Nanobody variants against a clostridial ACT domain-containing protein

The surface this nanobody covers consists of a helix, a neighbouring strand and part of the loop between them. It mixes hydrophobic, polar and charged side chains, and belongs to the target, an ACT domain-containing protein from Clostridia. All structures and binding effects described here are computed, not measured.

Target sequence: MDINLYANLNQGIDSFLRVATTLRRKEITIKSISMITDNYKNTGMRLTIDEEETSVQEVINYMNKLYDVRDIEAQ

Starting nanobody sequence: QLQLVESGGGLVQAGGSMRLSCAASGSISNDIMGWHRQAPGKQRELVAAILSSGSEYDDSVKGRFTISRDNTKNTVYLQMNSLKVEDTAVYYCARIYQDGGSLKYYWGQGTQVTVSS

Predicted complex (target, then binder):
């Protein structure tokens, strides 16, 4: 089953790349990853993982260690 | 060791177009690659990045610039349209990765883009 993770980014595309490179270095399989802008013009991101192949909590833990990533939420 | 060589820069009038090329000495098909620019006296800033999942852009260039990759030629491109004087900078190609929580870069040598009004 696919799970979407959302987060807010403090440093725009630099923060996005920090997430992307972190997950790549940890060899986490990502189905999709993209930047998004909400209705309040906040810069964020969405990533999609298969929870049967990847621990959602492990991904959240990696993202929480990044200083410029906030408000991580799974759907 | 990966080497990146940019080309295609030069002088162009505002409103014009230019395509930059970044030739890599080895395969970049699975890499995260980016174009950055540095105006005189300013910090180097990311302009566009290309990943396996797609491309992302700084807001200042969105809709005007397009990053692309030709994996058979190990080359990354930056198509720049509707150029403005404020786009004047040295443009650098980079392979982007992370070490210890920090973004790291393998930089090319850079190519100058000058936009005249």
């Amino acid at each position: 089953m696919d799970i979407n993770l959302y987060a807010n980014l403090n440093q725009g595309i630099d923060s996005f790349l920090r997430v992307a490179t972190t997950l790549r270095r940890k060899e986490i399989t990502i189905k999709s990853i993209s930047m998004i802008t909400d209705n309040y013009k906040n810069t964020g991101m969405r990533l999609t993982i298969d929870e049967e192949e990847t621990s959602v909590q492990e991904v959240i833990n990696y993202m929480n260690k990044l200083y410029d990533v906030r408000d991580i939420e799974a759907q | 060791q990966l080497q990146l060589v940019e080309s295609g820069g030069g002088l162009v009038q505002a409103g014009g177009s230019m395509r930059l090329s970044c030739a890599a000495s080895g395969s970049i098909s699975n890499d995260i690659m980016g174009w950055h620019r540095q105006a005189p006296g300013k910090q180097r800033e990311l302009v566009a990045a290309i990943l396996s999942s797609g491309s992302e852009y700084d807001d200042s260039v969105k809709g005007r610039f397009t990053i692309s990759r030709d994996n058979t030629k190990n080359t990354v491109y930056l198509q720049m349209n509707s150029l403005k004087v404020e786009d004047t900078a040295v443009y650098y190609c980079a392979r982007i990765y992370q070490d210890g929580g920090s973004l790291k870069y393998y930089w090319g040598q850079g190519t100058q883009v000058t936009v005249s009004s």

Residues are numbered sequentially along each chain, not by an antibody scheme. Each design is compared with the parent sequence, meaning the best design up to that point.

Binder Leu51, in CDR2, rests against target Phe16. Where is the L51V design predicted to land relative to the parent sequence? Far above it, and the mutation is carried forward. Val51 meets target Ala20 and Ile33, while binder Ser52 gains a hydrogen bond to the target's Ile30 backbone. The shorter side chain may let CDR2 settle closer to the strand.

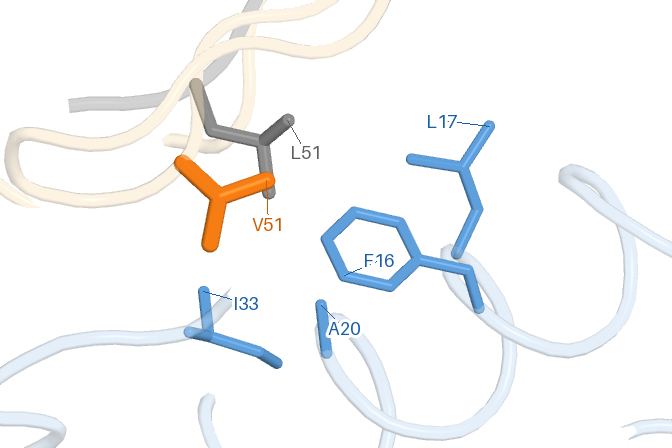
L51V with target Phe16, Leu17, Ala20 and Ile33, the old side chain in gray, the new in orange and the target residues in blue. Dashes in these pictures mark polar contacts in a single prediction; a bond that most other predictions lack is treated as absent in the text.

The backbones of binder Asn30 (CDR1) and Gly101 (CDR3) hydrogen-bond to target Arg24 and Arg18, respectively. How does N30G with G101S change predicted affinity? It probably lowers it. Gly30 keeps its bond, but Ser101 only grazes Arg18. That lost bond may matter, though this design alone cannot separate the mutations.

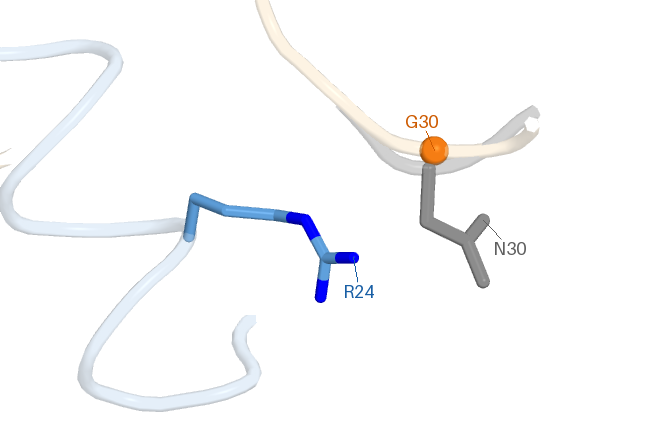
N30G beside target Arg24.

Binder Ala49, in CDR2, just reaches target Leu17. Is A49W good or bad for modelled binding? Very bad. No reliable bound arrangement emerges, perhaps because there is too little room for tryptophan's rings.

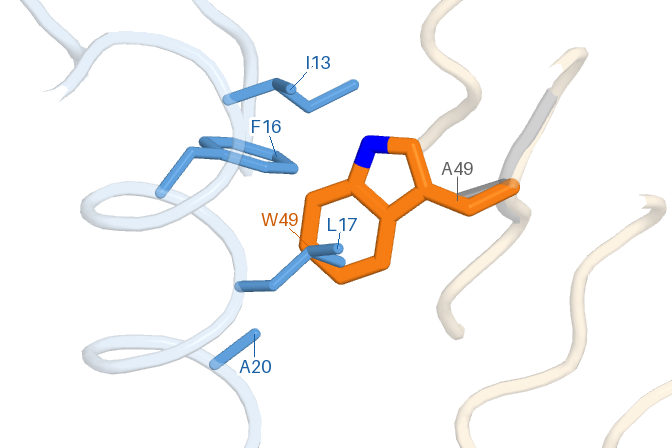
A49W laid onto the parent's pose, with target Ile13, Phe16, Leu17 and Ala20.

Binder Val51 contacts target Ala20 and Ile33, while Gln98 in CDR3 hydrogen-bonds to target Thr21, Thr22 and the Arg18 backbone. Would V51L with Q98F be expected to raise or lower binding? Lower it sharply, most likely. The binder cannot be placed with confidence. Phenylalanine cannot make glutamine's side-chain hydrogen bonds, but restoring Leu51 could account for the drop by itself.

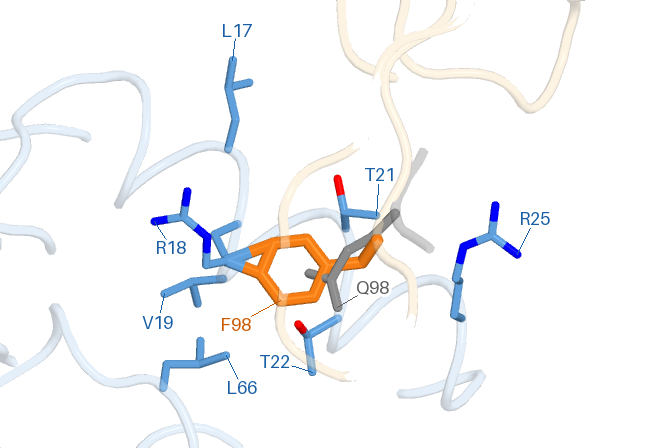
Q98F among target residues including Arg18, Thr21, Thr22 and Arg25.

Binder Leu103, in CDR3, lies against target Asp14 and Leu17. Say we introduce L103K: gain, loss or no real change in binding? A large predicted loss, with no dependable model of the complex. Lysine might pair with the aspartate, but hydrophobic contact with Leu17 appears to be worth more.

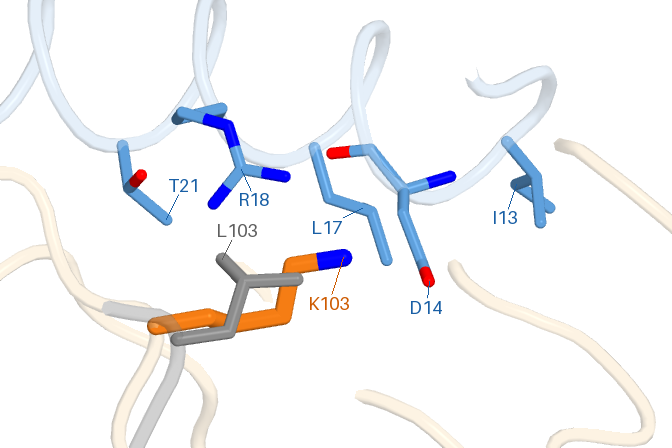
L103K laid onto the parent's pose, with target Asp14, Leu17 and their neighbours.

Binder Ile32, in CDR1, sits on target Ala20 and Thr21. What is the computed consequence of I32Y? Greatly reduced binding. The binder's placement becomes uncertain, plausibly because tyrosine is too bulky to fit so close to the helix.

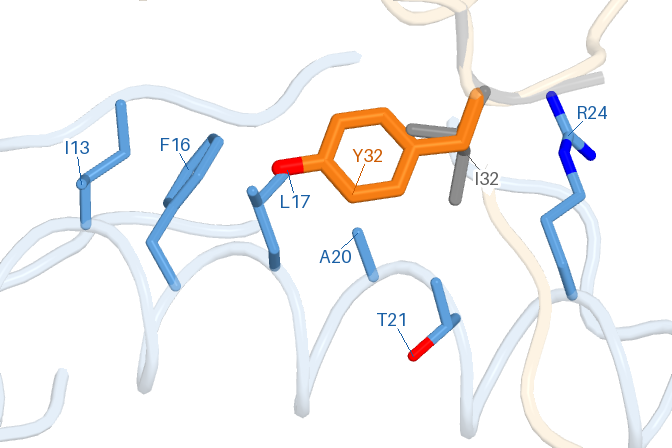
I32Y laid onto the parent's pose, near target Leu17, Ala20, Thr21 and Arg24.

Binder Ile96, in CDR3, brushes target Leu17 and Thr21. Where does I96L land relative to the parent sequence? Far below it in the predictions, with no convincing bound structure. Such light contacts do not explain so large an effect, although isoleucine's branching near the backbone may help shape the loop.

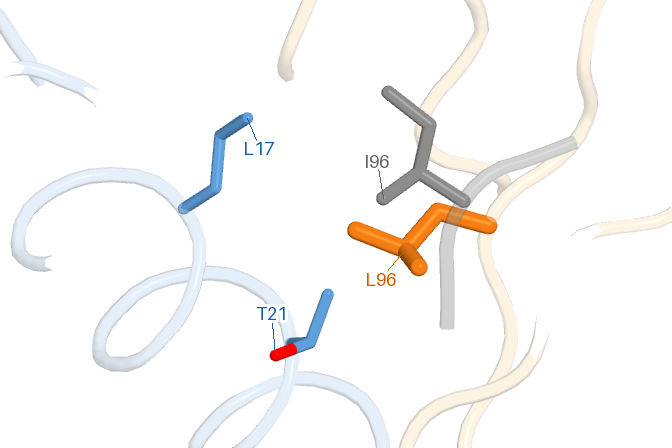
I96L laid onto the parent's pose, with target Leu17 and Thr21.

Binder Ser102, in CDR3, makes glancing contact with target Arg18. How does S102T change modelled affinity? It probably leaves it unchanged, and the parent sequence stays. Threonine touches Arg18 just as lightly, so its extra methyl group seems to add little.

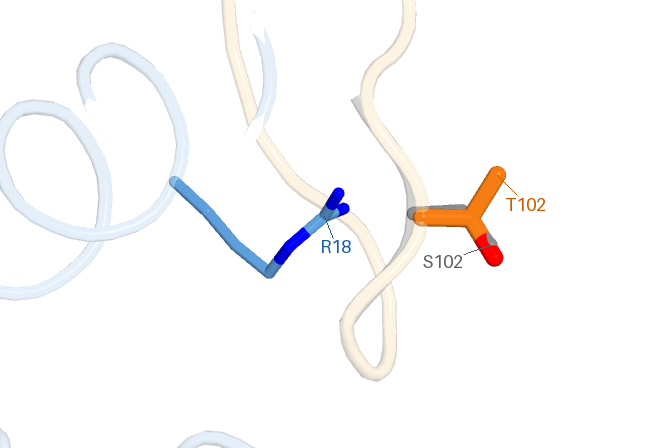
S102T beside target Arg18.

Binder Asn30 hydrogen-bonds to target Arg24 through its own backbone. Is N30W good or bad for predicted binding? Neither, so it is not kept. Trp30 retains the bond and leans on the arginine, but the added contact may be too exposed to count for much.

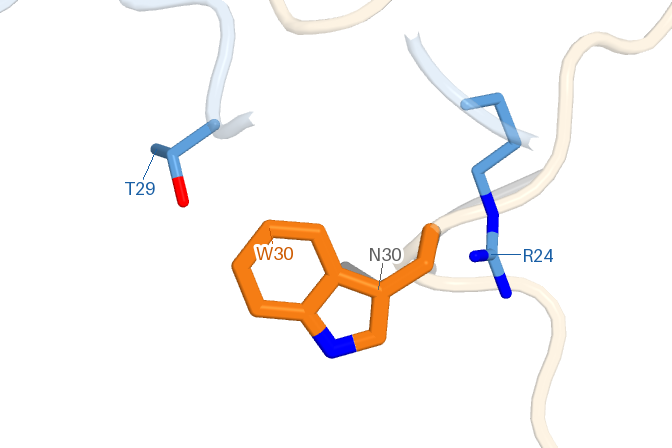
N30W with target Arg24 and Thr29.

Binder Ser53, in CDR2, scarcely contacts target Lys31. Would S53G be expected to raise or lower binding? Raise it, most likely, and this design becomes the parent sequence. Gly53 forms a backbone-to-backbone hydrogen bond with target Ile33, while binder Ser52 loses its bond to target Ile30. Glycine allows backbone angles that other residues disfavor, which may let the loop line up with the strand.

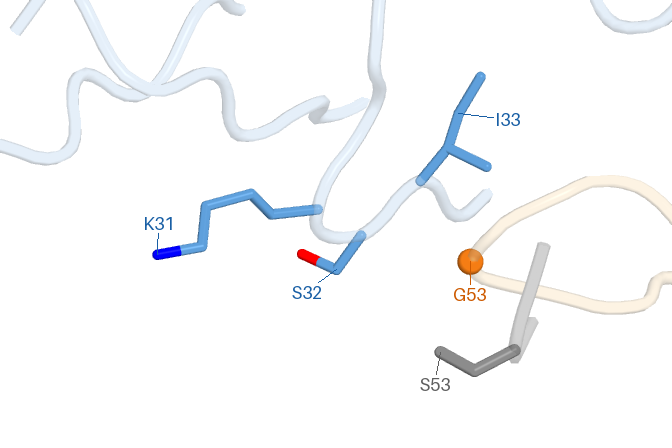
S53G with target Lys31, Ser32 and Ile33.

Binder Asn30 now rests on target Arg24 as well as bonding to it, and binder Gly53 pairs with target Ile33. Say we make N30E and G53N together: gain, loss or no real change? A predicted loss. Glu30 keeps the backbone bond and forms a salt bridge with Arg24, but Asn53 gives up the strand bond and only skims target Lys31 and Ser32. The lost pairing may outweigh the new charge pair, though neither mutation is isolated.

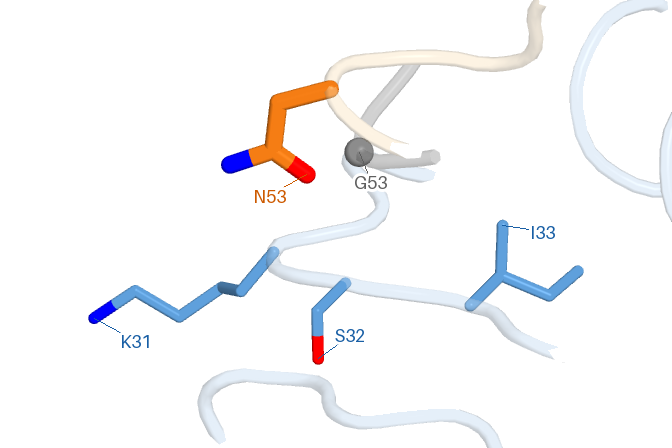
G53N with target Lys31, Ser32 and Ile33.

Binder Glu56, in CDR2, lies against target Phe16 and Met35 and hydrogen-bonds to the Met35 backbone. What does E56D mean for computed binding? It is greatly reduced. Asp56 keeps the same partners, and binder Ile96 even gains contact with target Leu17, so the contacts do not explain the result. Reaching those partners with a shorter side chain might strain the fit.

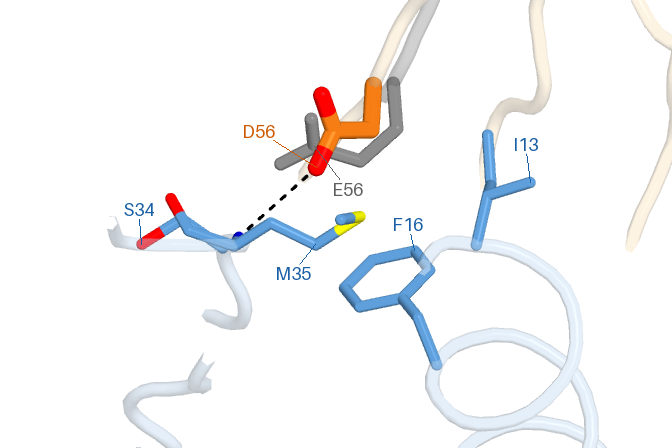
E56D with target Ile13, Phe16, Ser34 and Met35.

Binder Asn30 both touches target Arg24 and makes a backbone bond to it. Where is N30G alone predicted to land relative to the parent sequence? On par, and it is not carried forward. Gly30 loses the packing but keeps the bond, and the backbone of binder Ser29 also bonds to Arg24. This points to G101S as the likelier cause of the earlier paired loss, although the parent sequence has since changed.

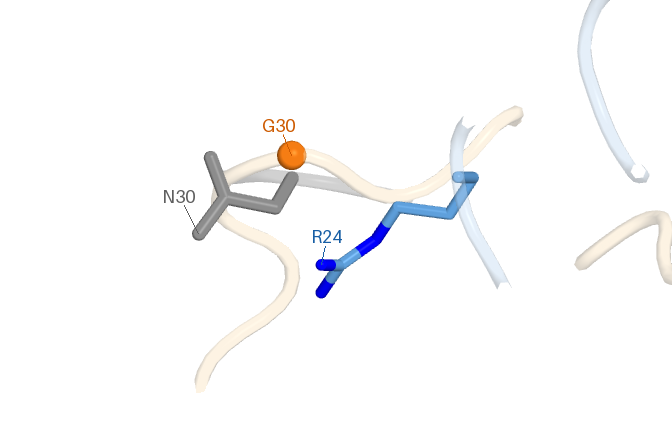
N30G next to target Arg24.

Binder Gln98 bonds to target Thr21, Thr22 and the Arg18 backbone, while binder Ser102 grazes Arg18. How does Q98H with S102R change expected affinity? It probably lowers it a great deal. His98 rests on Arg18 and Thr21 but bonds only to Thr22, Arg102 finds no stable partner, and binder Gly53 loses its strand bond. Weaker hydrogen bonding or repulsion between the arginines could be responsible.

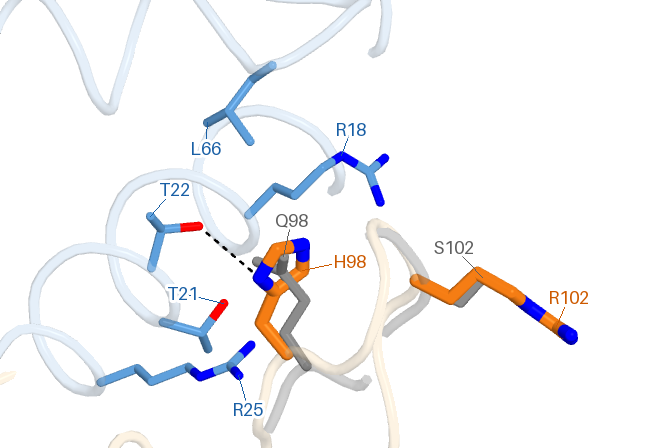
Q98H and S102R with target Arg18, Thr21, Thr22, Arg25 and Leu66.

Binder Ile32 contacts target Ala20, Thr21 and Arg24, and binder Glu56 touches target Phe16 and Met35, bonding to the latter's backbone. Is I32V with E56Y good or bad for predicted binding? Good, and both mutations join the parent sequence. Val32 still meets Ala20 and Thr21, while Tyr56 covers target Ile13 and Met35 without the hydrogen bond. An aromatic ring may suit that hydrophobic patch, and valine may fit the helix more easily, but neither can be credited alone.

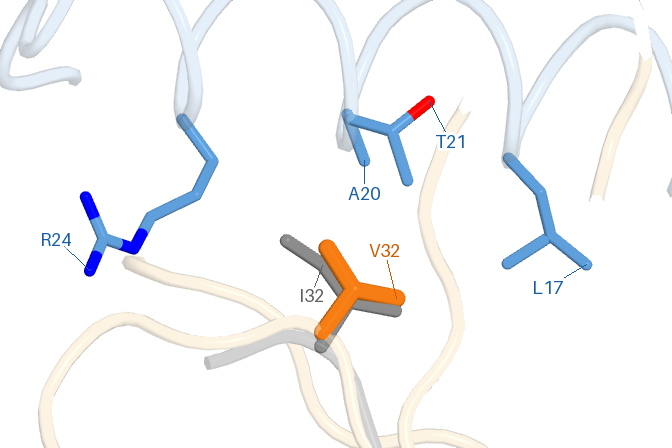
I32V with target Leu17, Ala20, Thr21 and Arg24.

Binder Gly54, in CDR2, lightly touches target Ile33. Would G54N be expected to raise or lower binding? Lower it, most likely. Asn54 presses against target Ser32 and Ile33, and binder Val51 trades target Phe16 for Ile33. At target Arg24, binder Asn30 swaps packing for a further hydrogen bond, and binder Asp31 loses a salt bridge. The added side chain seems to shift the binder into a poorer fit.

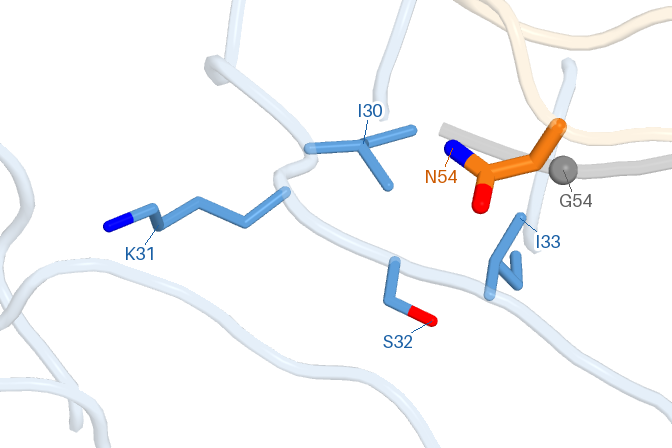
G54N with target Ile30, Lys31, Ser32 and Ile33.

Binder Ser52, in CDR2, has only faint contact with target Ile30 and Ile33. Say we put in S52F: gain, loss or no real change? A loss in modelled binding. Phe52 reaches target Ala20, Leu23, Arg24 and Ile30, but binder Val51 moves from Ala20 to Ile33 and binder Gly53 loses its strand bond. The ring may wedge CDR2 out of position.

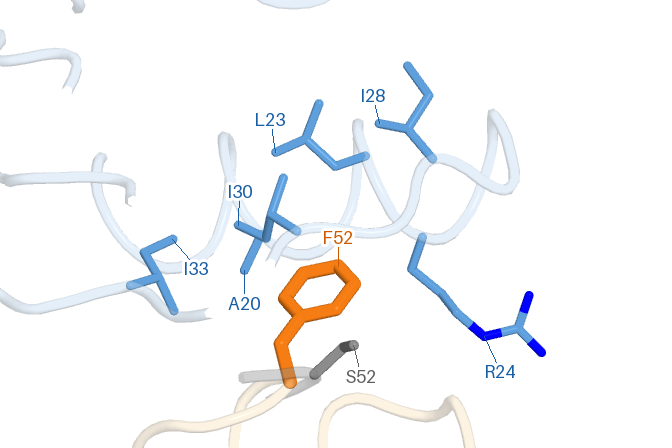
S52F among target residues including Ala20, Leu23, Arg24 and Ile30.

Binder Gln98 rests on target Arg18 and bonds to its backbone and to target Thr21 and Thr22. What is the predicted consequence of Q98Y? Reduced binding. Tyr98 contacts target Arg18 and Leu66, and its backbone bonds to target Arg25, but glutamine's bonds are gone. Binder Gly101 also loses its bond to Arg18, while binder Leu103 gains contact there. The new packing apparently cannot replace the polar network.

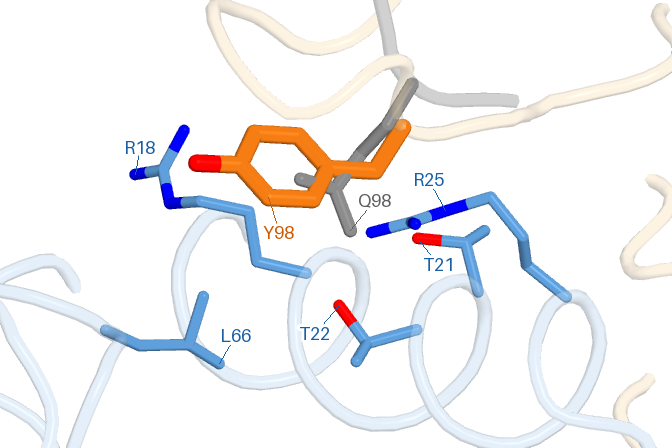
Q98Y with target Arg18, Thr21, Thr22, Arg25 and Leu66.

The best design overall carries I32V, L51V, S53G and E56Y. It is predicted to bind far better than the starting sequence, and its interface is modelled with confidence.

Final nanobody sequence: QLQLVESGGGLVQAGGSMRLSCAASGSISNDVMGWHRQAPGKQRELVAAIVSGGSYYDDSVKGRFTISRDNTKNTVYLQMNSLKVEDTAVYYCARIYQDGGSLKYYWGQGTQVTVSS

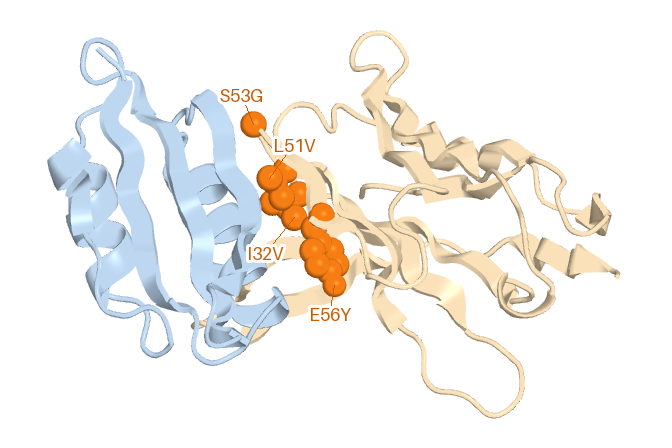
The final complex, with the target in pale blue, the binder in pale orange and the side chains that differ from the start as orange spheres.

The predictions favor a binder that meets the target helix with modestly sized hydrophobic side chains: Val32 on target Ala20 and Thr21, Val51 on target Phe16 and Ala20, and Ile96 and Leu103 around target Leu17. They also favor glutamine at binder position 98 for hydrogen bonds to the helix, and glycine at 53 for backbone pairing with the strand. Binder Tyr56 over target Ile13 and Met35 does well, at least alongside Val32. Binder position 30 is tolerant, probably because it bonds through its backbone, and 102 accepts serine or threonine.

On the binder, the predictions argue against large rings at 32, 49, 52 and 98, leucine at 51 or 96, aspartate at 56 and lysine at 103. Glycine is preferred at 54, and probably at 101. Extra contact is disfavored where it comes at the cost of the hydrogen bonds to the target's helix and strand.